The binder covers a surface of a bacterial thioredoxin-dependent peroxiredoxin made up of the start of a helix, the loops around it and a nearby strand. Exposed hydrophobic side chains lie there among arginines and polar backbone groups.

Target sequence: MLVSIGDKAADFFLPTQDKGEGTLKALQGKWVLLYFYPRDHTVGCTAEAKNFNDLQAAFKALDVVIIGVSTDDTASHERFKKKHALTFALIADVDSHICKQYGVWVEKSFLGKKYMGIQRSTFLIDKEGSIAFIWPKVRVSKHAEEVLAKIKAMV

Starting minibinder, 92 residues: MYLELVVNVPASVSENTAYDIYEFLEPLLWFLGAGKYIEEIIKIGARFVRLRFKKEAVEKIRNILEEVKELFEKYLKEKNLPIKISIEERNN

Structure prediction before any mutation:
Amino acid sequence: MLVSIGDKAADFFLPTQDKGEGTLKALQGKWVLLYFYPRDHTVGCTAEAKNFNDLQAAFKALDVVIIGVSTDDTASHERFKKKHALTFALIADVDSHICKQYGVWVEKSFLGKKYMGIQRSTFLIDKEGSIAFIWPKVRVSKHAEEVLAKIKAMV
Amino acid sequence: MYLELVVNVPASVSENTAYDIYEFLEPLLWFLGAGKYIEEIIKIGARFVRLRFKKEAVEKIRNILEEVKELFEKYLKEKNLPIKISIEERNN
């Protein structure tokens, strides 16, 4: 695996509309729930995002910031957030740079045809900016609850 | 008039299995050329999903959606899943 528990999380810019200067490193002092999903506006990705959003208050109470990453552009993310009332940040990794840094840009196959895409994954980053836990192949059902339970066991 | 694909997953099928079939269905739609015409995804949990396609695309995609349905039904049969997919026409 390209990324391991204990590694410093690779830094990147956050999509802050107010300043555009925020980075992942600037969130040290808080837990960061960084999740990677294949595509906006799909059944599974919508369910995952809404499940995290439904638990937002519980995550916030534990000083956890939720950040989602896909290769969709910012216009797609804004429509996705508005349509589903999502309140956490979504990163437009259009060039797949962040996905490659986290080792989640993988070869996929569909009907014998190979293509590159995001492996649904979740990283828990501790208050010091280090990777505390990894879900390398996420299945959507009950995942947000599983992450919340994991964080509760660590605090 | 809208064309819609409707997927209904019975309680006997797990939620993770329901999400697995959408991860097959959605790439299939893109592969056959219907995916770019999706206007709206309406869902109730993991078990009821309605994919609404753009009105202006109906003539273009009707035959494509029949092919999607046939291939998806074959996939479901191979996995012994009692999941229903239908093509519906809606005026609203």

The binder's first helix runs across target V43, F110 and the R139–S141 loop, while its second and third strands meet target T42, V43 and T46. All structures and effects on binding described here are computed, and none is measured. Each candidate is compared with the reference, the best design up to that point.

The first candidate, K43->A in the binder's second strand, gives a large predicted gain in affinity. The lysine lies against target T46, whereas alanine makes no lasting contact, and binder E15 now packs against target S141. Removing a long, charged side chain may let the rest of the interface settle more closely. This candidate becomes the reference.

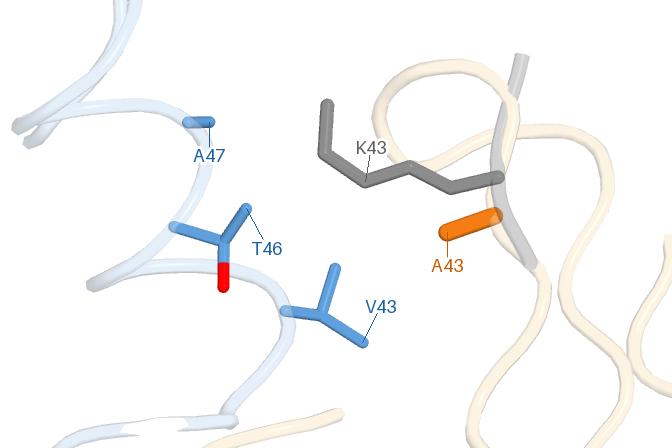
K43->A beside target V43, T46 and A47, with the old side chain in gray, the new one in orange and target residues in blue. These views use one predicted model apiece and draw its polar contacts as dashes; the text goes by what most predictions agree on, which may be fewer bonds.

P27->D, in the first helix, is expected to enhance affinity and is carried forward. Both residues rest on target F110. The backbones of binder N16 and E39 gain hydrogen bonds to target R139 and K83, respectively, and binder I41 meets target V43, although binder E23 loses its salt bridge to target R120. Proline cannot donate a backbone hydrogen bond, so its removal plausibly relaxes the helix.

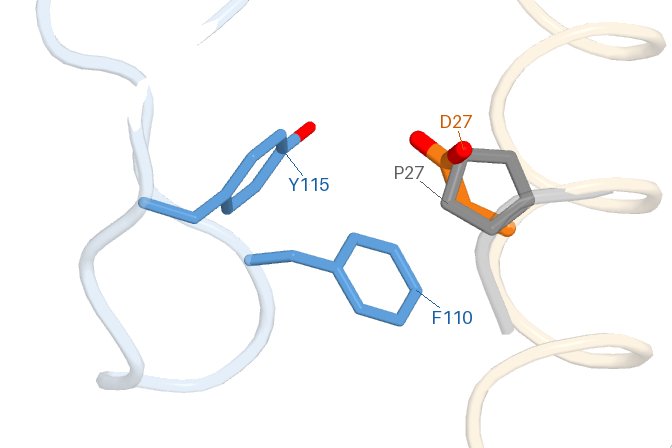
P27->D with target F110 and Y115.

Shortening the neighbouring acid, E26->D, leaves predicted affinity about the same. Aspartate keeps the packing on target T42 and V43 and the hydrogen bond to the V43 backbone, and adds one to G44. Binder E23 regains target R120 and binder L51 reaches V43, but binder N16 loses its hydrogen bonds to the target loop. These changes may offset one another, and the reference stands.

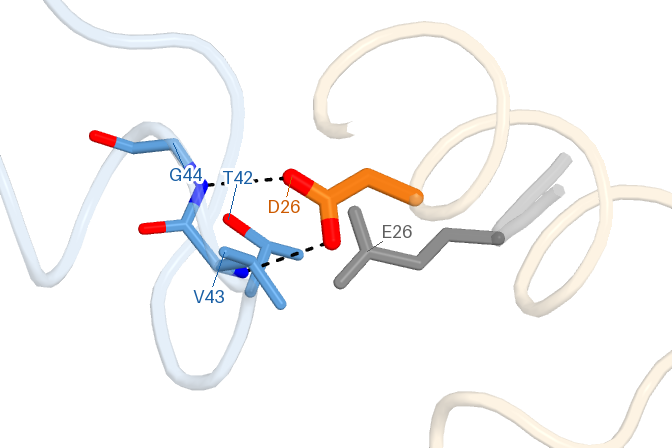
E26->D with target T42, V43 and G44.

E15->T/Y19->M, both in the first helix, brings a large predicted loss. Binder Y19 spans target V43, G44, A47, V140 and S141, while methionine reaches only V43. Threonine lacks the hydrogen bond from binder E15 to target S141, and binder N16 also lets go of that serine. Losing the ring between the target's helix and loop is a likely cause, though this pair does not separate the two effects.

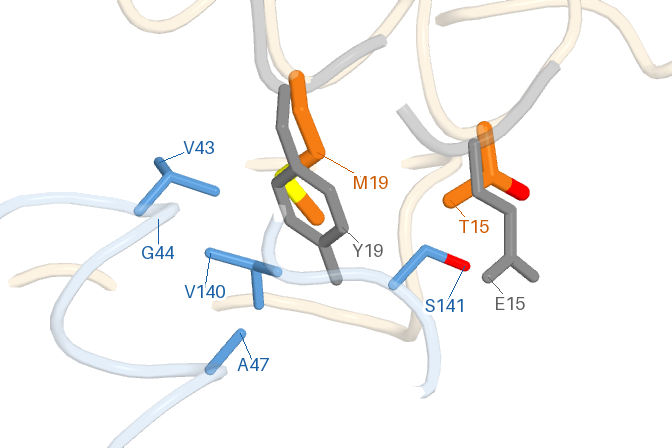
E15->T/Y19->M with target V43, G44, A47, V140 and S141.

On its own, Y19->W is expected to reduce affinity sharply. Tryptophan retains target V43, A47 and S141 but misses G44 and V140, and binder N16 again parts from S141. An aromatic ring is apparently not enough: the larger indole probably fits this site poorly and disturbs the neighbouring polar contacts.

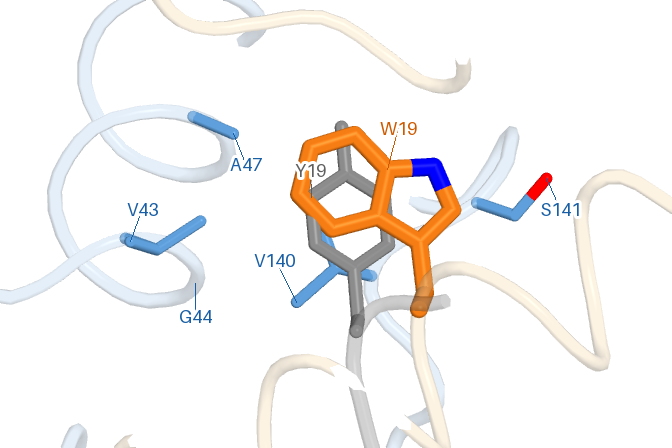
Y19->W among target V43, G44, A47, V140 and S141.

The candidate S14->E/L51->Y yields a predicted gain and becomes the reference. In the third strand, tyrosine packs against target V43, which leucine only grazes. In the loop before the first helix, serine has no stable partner, while glutamate comes just within reach of target R139. Binder E40 forms a salt bridge with target K83 as the E39 hydrogen bond disappears, and binder E26 and I41 lose packing on target V43 and T42, respectively. Better cover of the valine and charge attraction could both contribute.

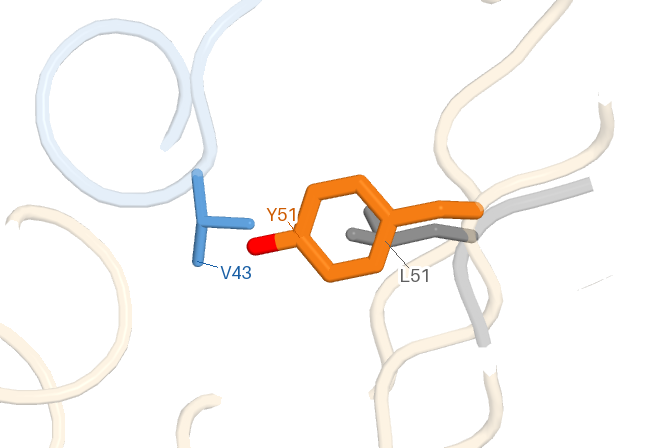
L51->Y next to target V43.

With Y22->I/Y51->I, predicted affinity is essentially unchanged, and both tyrosines stay. Isoleucine at helix position 22 still touches target V43. The one at position 51 does not, but binder A43 now does, which suggests that several binder positions can share the task of covering this valine.

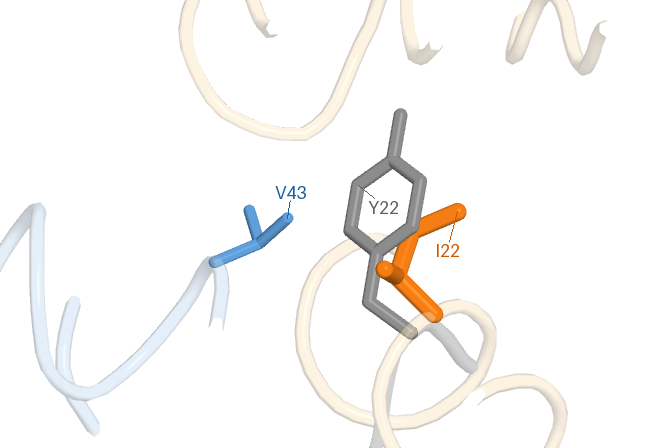
Y22->I next to target V43.

N16->D, in the first helix, makes little predicted difference and is not retained. Aspartate preserves the asparagine's contacts with target R139 and S141, along with the hydrogen bonds to the V140 and S141 backbone, and adds a bond to S141. Meanwhile binder E15 loses its own bond to that serine and binder Y51 slips off target V43, so the new bond may amount to an exchange.

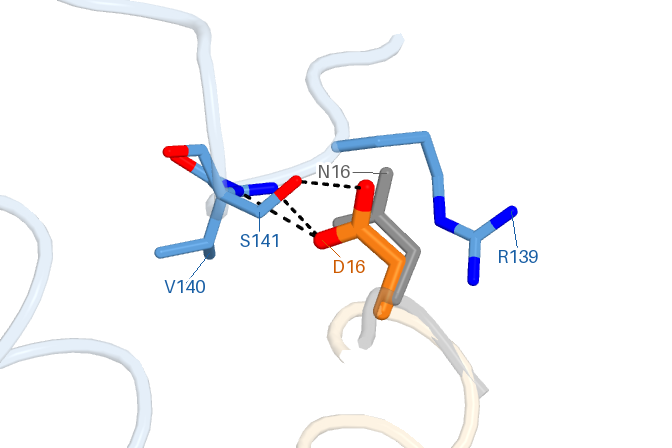
N16->D with target R139, V140 and S141.

A predicted loss follows from I41->Y/Y51->V, in the second and third strands. The new tyrosine packs against target H41, T42 and V43, which isoleucine only skims, while valine at position 51 gives up target V43. Since the earlier candidate with isoleucine at 51 tolerates losing that contact, the bulk at binder position 41 may be responsible, but neither substitution is tested alone.

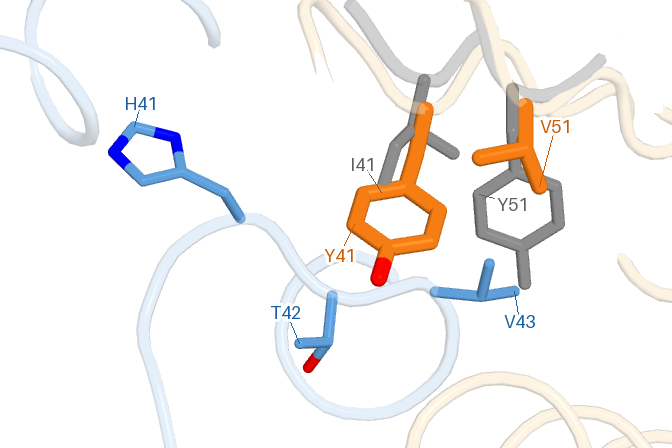
I41->Y/Y51->V with target H41, T42 and V43.

Y19->S/W30->Y, both in the first helix, is expected to reduce affinity greatly. Serine keeps none of the tyrosine's contacts, and binder N16 loses its hydrogen bonds to the backbone of target V140 and S141. At position 30, either ring lies against target R139's distant counterpart in another loop, R39. The space left empty at position 19 is therefore the more likely cause.

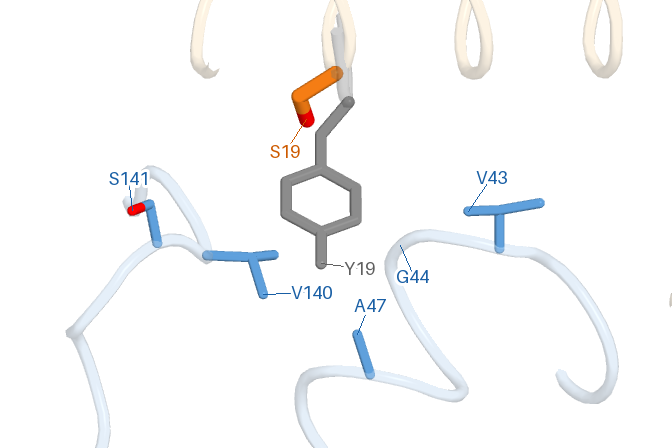
Y19->S with target V43, G44, A47, V140 and S141.

For Y19->P, the predicted loss is large. The complex cannot be modelled reliably, so there are no new contacts to interpret. On general grounds, proline would both remove the ring that bridges the target's helix and loop and strain the binder's own helix.

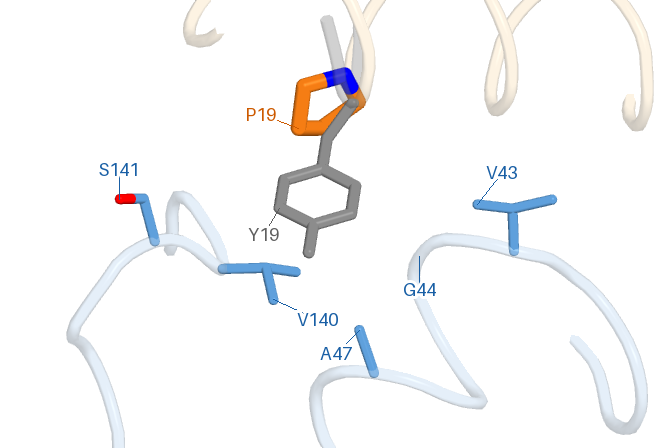
Y19->P with target V43, G44, A47, V140 and S141.

D27->R/W30->Y is about level with the reference in predicted affinity and does not replace it. Arginine stays on target F110 and adds packing and a hydrogen bond with target Y115, while tyrosine has less contact with target R39 than tryptophan does. Tolerance of either charge at position 27 supports the idea that the earlier predicted gain there comes from removing proline.

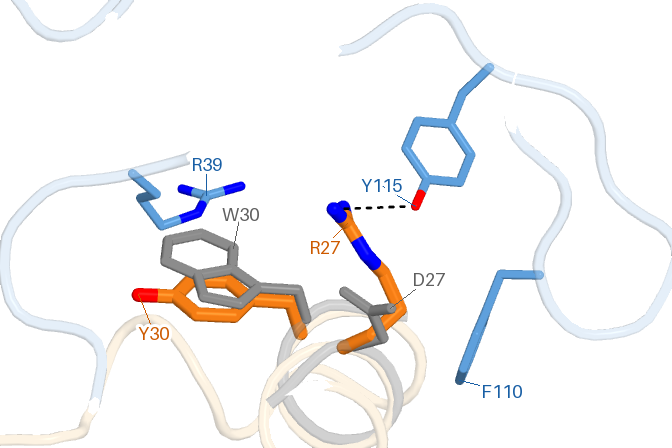
D27->R/W30->Y with target R39, F110 and Y115.

The substitution N16->T is expected to reduce affinity. Threonine still leans on target R139, but the hydrogen bonds to R139, V140 and S141 are gone, as is the packing on S141. Its short, branched side chain probably cannot place a polar group where asparagine meets the loop backbone.

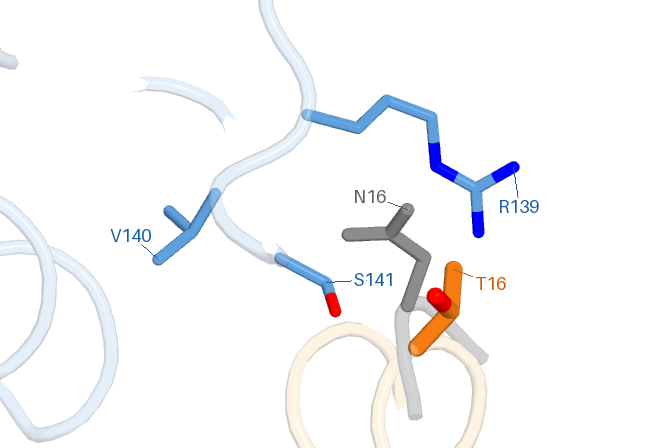
N16->T with target R139, V140 and S141.

Y19->E produces a predicted loss, though a smaller one than the other candidates altered at this position. Glutamate leaves the target helix, packs against target R139 and V140 and hydrogen-bonds to the V140 backbone. Binder N16 loses its bonds to the loop backbone, while binder I41 gains packing on target H41 and T42. The new contacts may partly compensate for the missing ring.

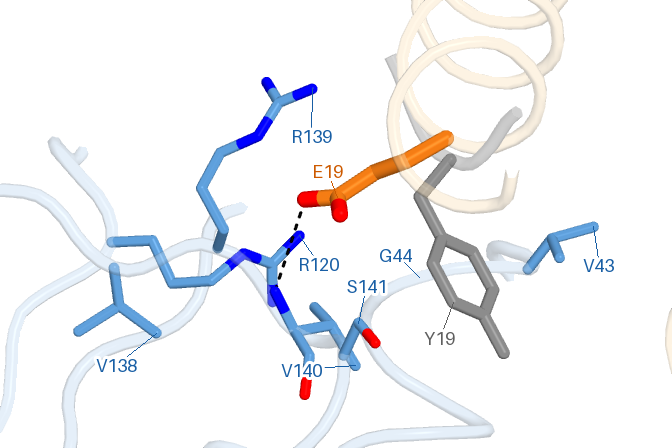
Y19->E with target V43, G44, R120 and V138 through S141.

Swapping the lengths of two acids in the first helix, E15->D/D20->E, has no appreciable effect on predicted affinity, and the reference is kept. Glutamate at 20 maintains the salt bridge to target R139. Aspartate at 15 loses the hydrogen bond to target S141 and hardly reaches it, so that bond appears dispensable.

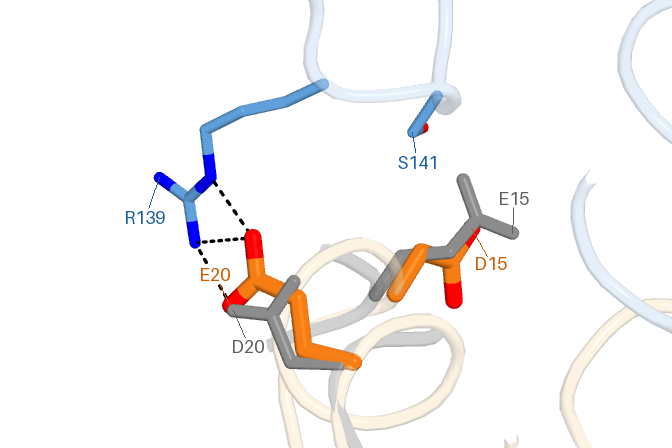
E15->D/D20->E with target R139 and S141.

E26->H is predicted to be roughly neutral and is not carried forward. Histidine keeps target T42 and gives up the hydrogen bond to the V43 backbone. It also packs against target R39, which binder W30 releases. An acid suits the exposed backbone amides at the start of a helix, yet it does not seem essential here.

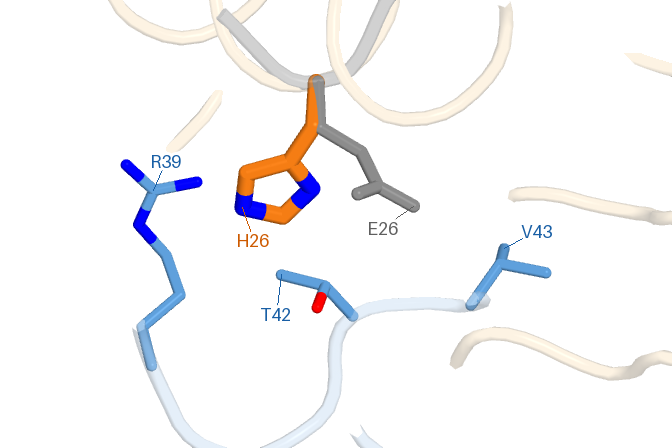
E26->H with target R39, T42 and V43.

Lengthening the amide with N16->Q leaves predicted affinity close to that of the reference, which is retained. Glutamine keeps the packing on target R139 and S141 and the hydrogen bonds to the V140 and S141 backbone. Target R139 loses its bond to the binder backbone and its salt bridge to binder D20. Asparagine, aspartate and glutamine all reach the loop backbone and threonine does not, suggesting that this reach is what counts.

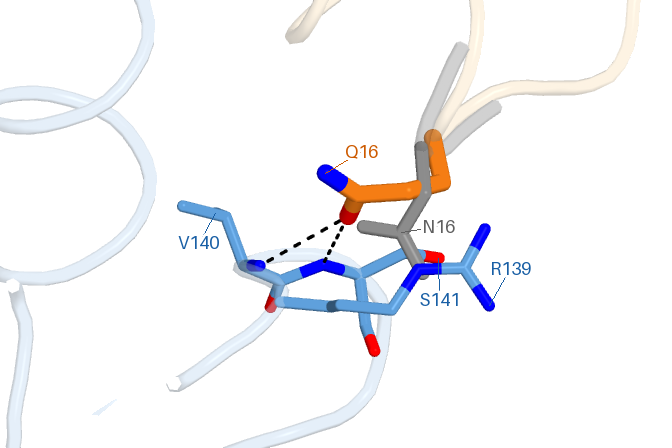
N16->Q with target R139, V140 and S141.

The best design overall carries S14->E/P27->D/K43->A/L51->Y. It shows a large predicted gain in affinity over the start, and its interface is modelled with confidence.

Final sequence: MYLELVVNVPASVEENTAYDIYEFLEDLLWFLGAGKYIEEIIAIGARFVRYRFKKEAVEKIRNILEEVKELFEKYLKEKNLPIKISIEERNN

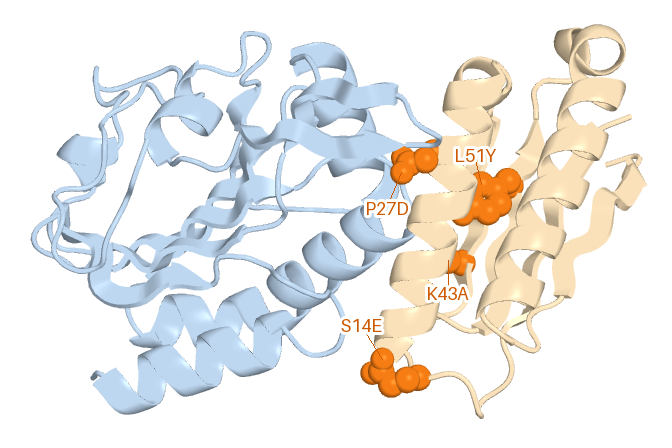
The final complex, with the target in pale blue, the binder in pale orange and the side chains that differ from the start as orange spheres.

Against this target, the predictions favor a helix that places tyrosine at binder position 19, between target V43, G44 and A47 on one side and V140 and S141 on the other. Beside it, binder position 16 is best served by a polar side chain that hydrogen-bonds to the loop backbone, such as asparagine, aspartate or glutamine. Hydrophobic and aromatic residues complete the modelled interface: binder Y22, V49 and Y51 surround target V43, and binder F24, L28 and F31 cover target F110. The acids at binder positions 20 and 40 pair with target R139 and K83, although individual salt bridges can be lost at little predicted cost, and binder positions 15, 26 and 27 accept more than one side chain.

The predictions also favor alanine over lysine at binder position 43, and E14 together with Y51. They argue against replacing Y19, against threonine at 16, against proline at 19 or 27 in the binding helix, and against combining tyrosine at 41 with valine at 51.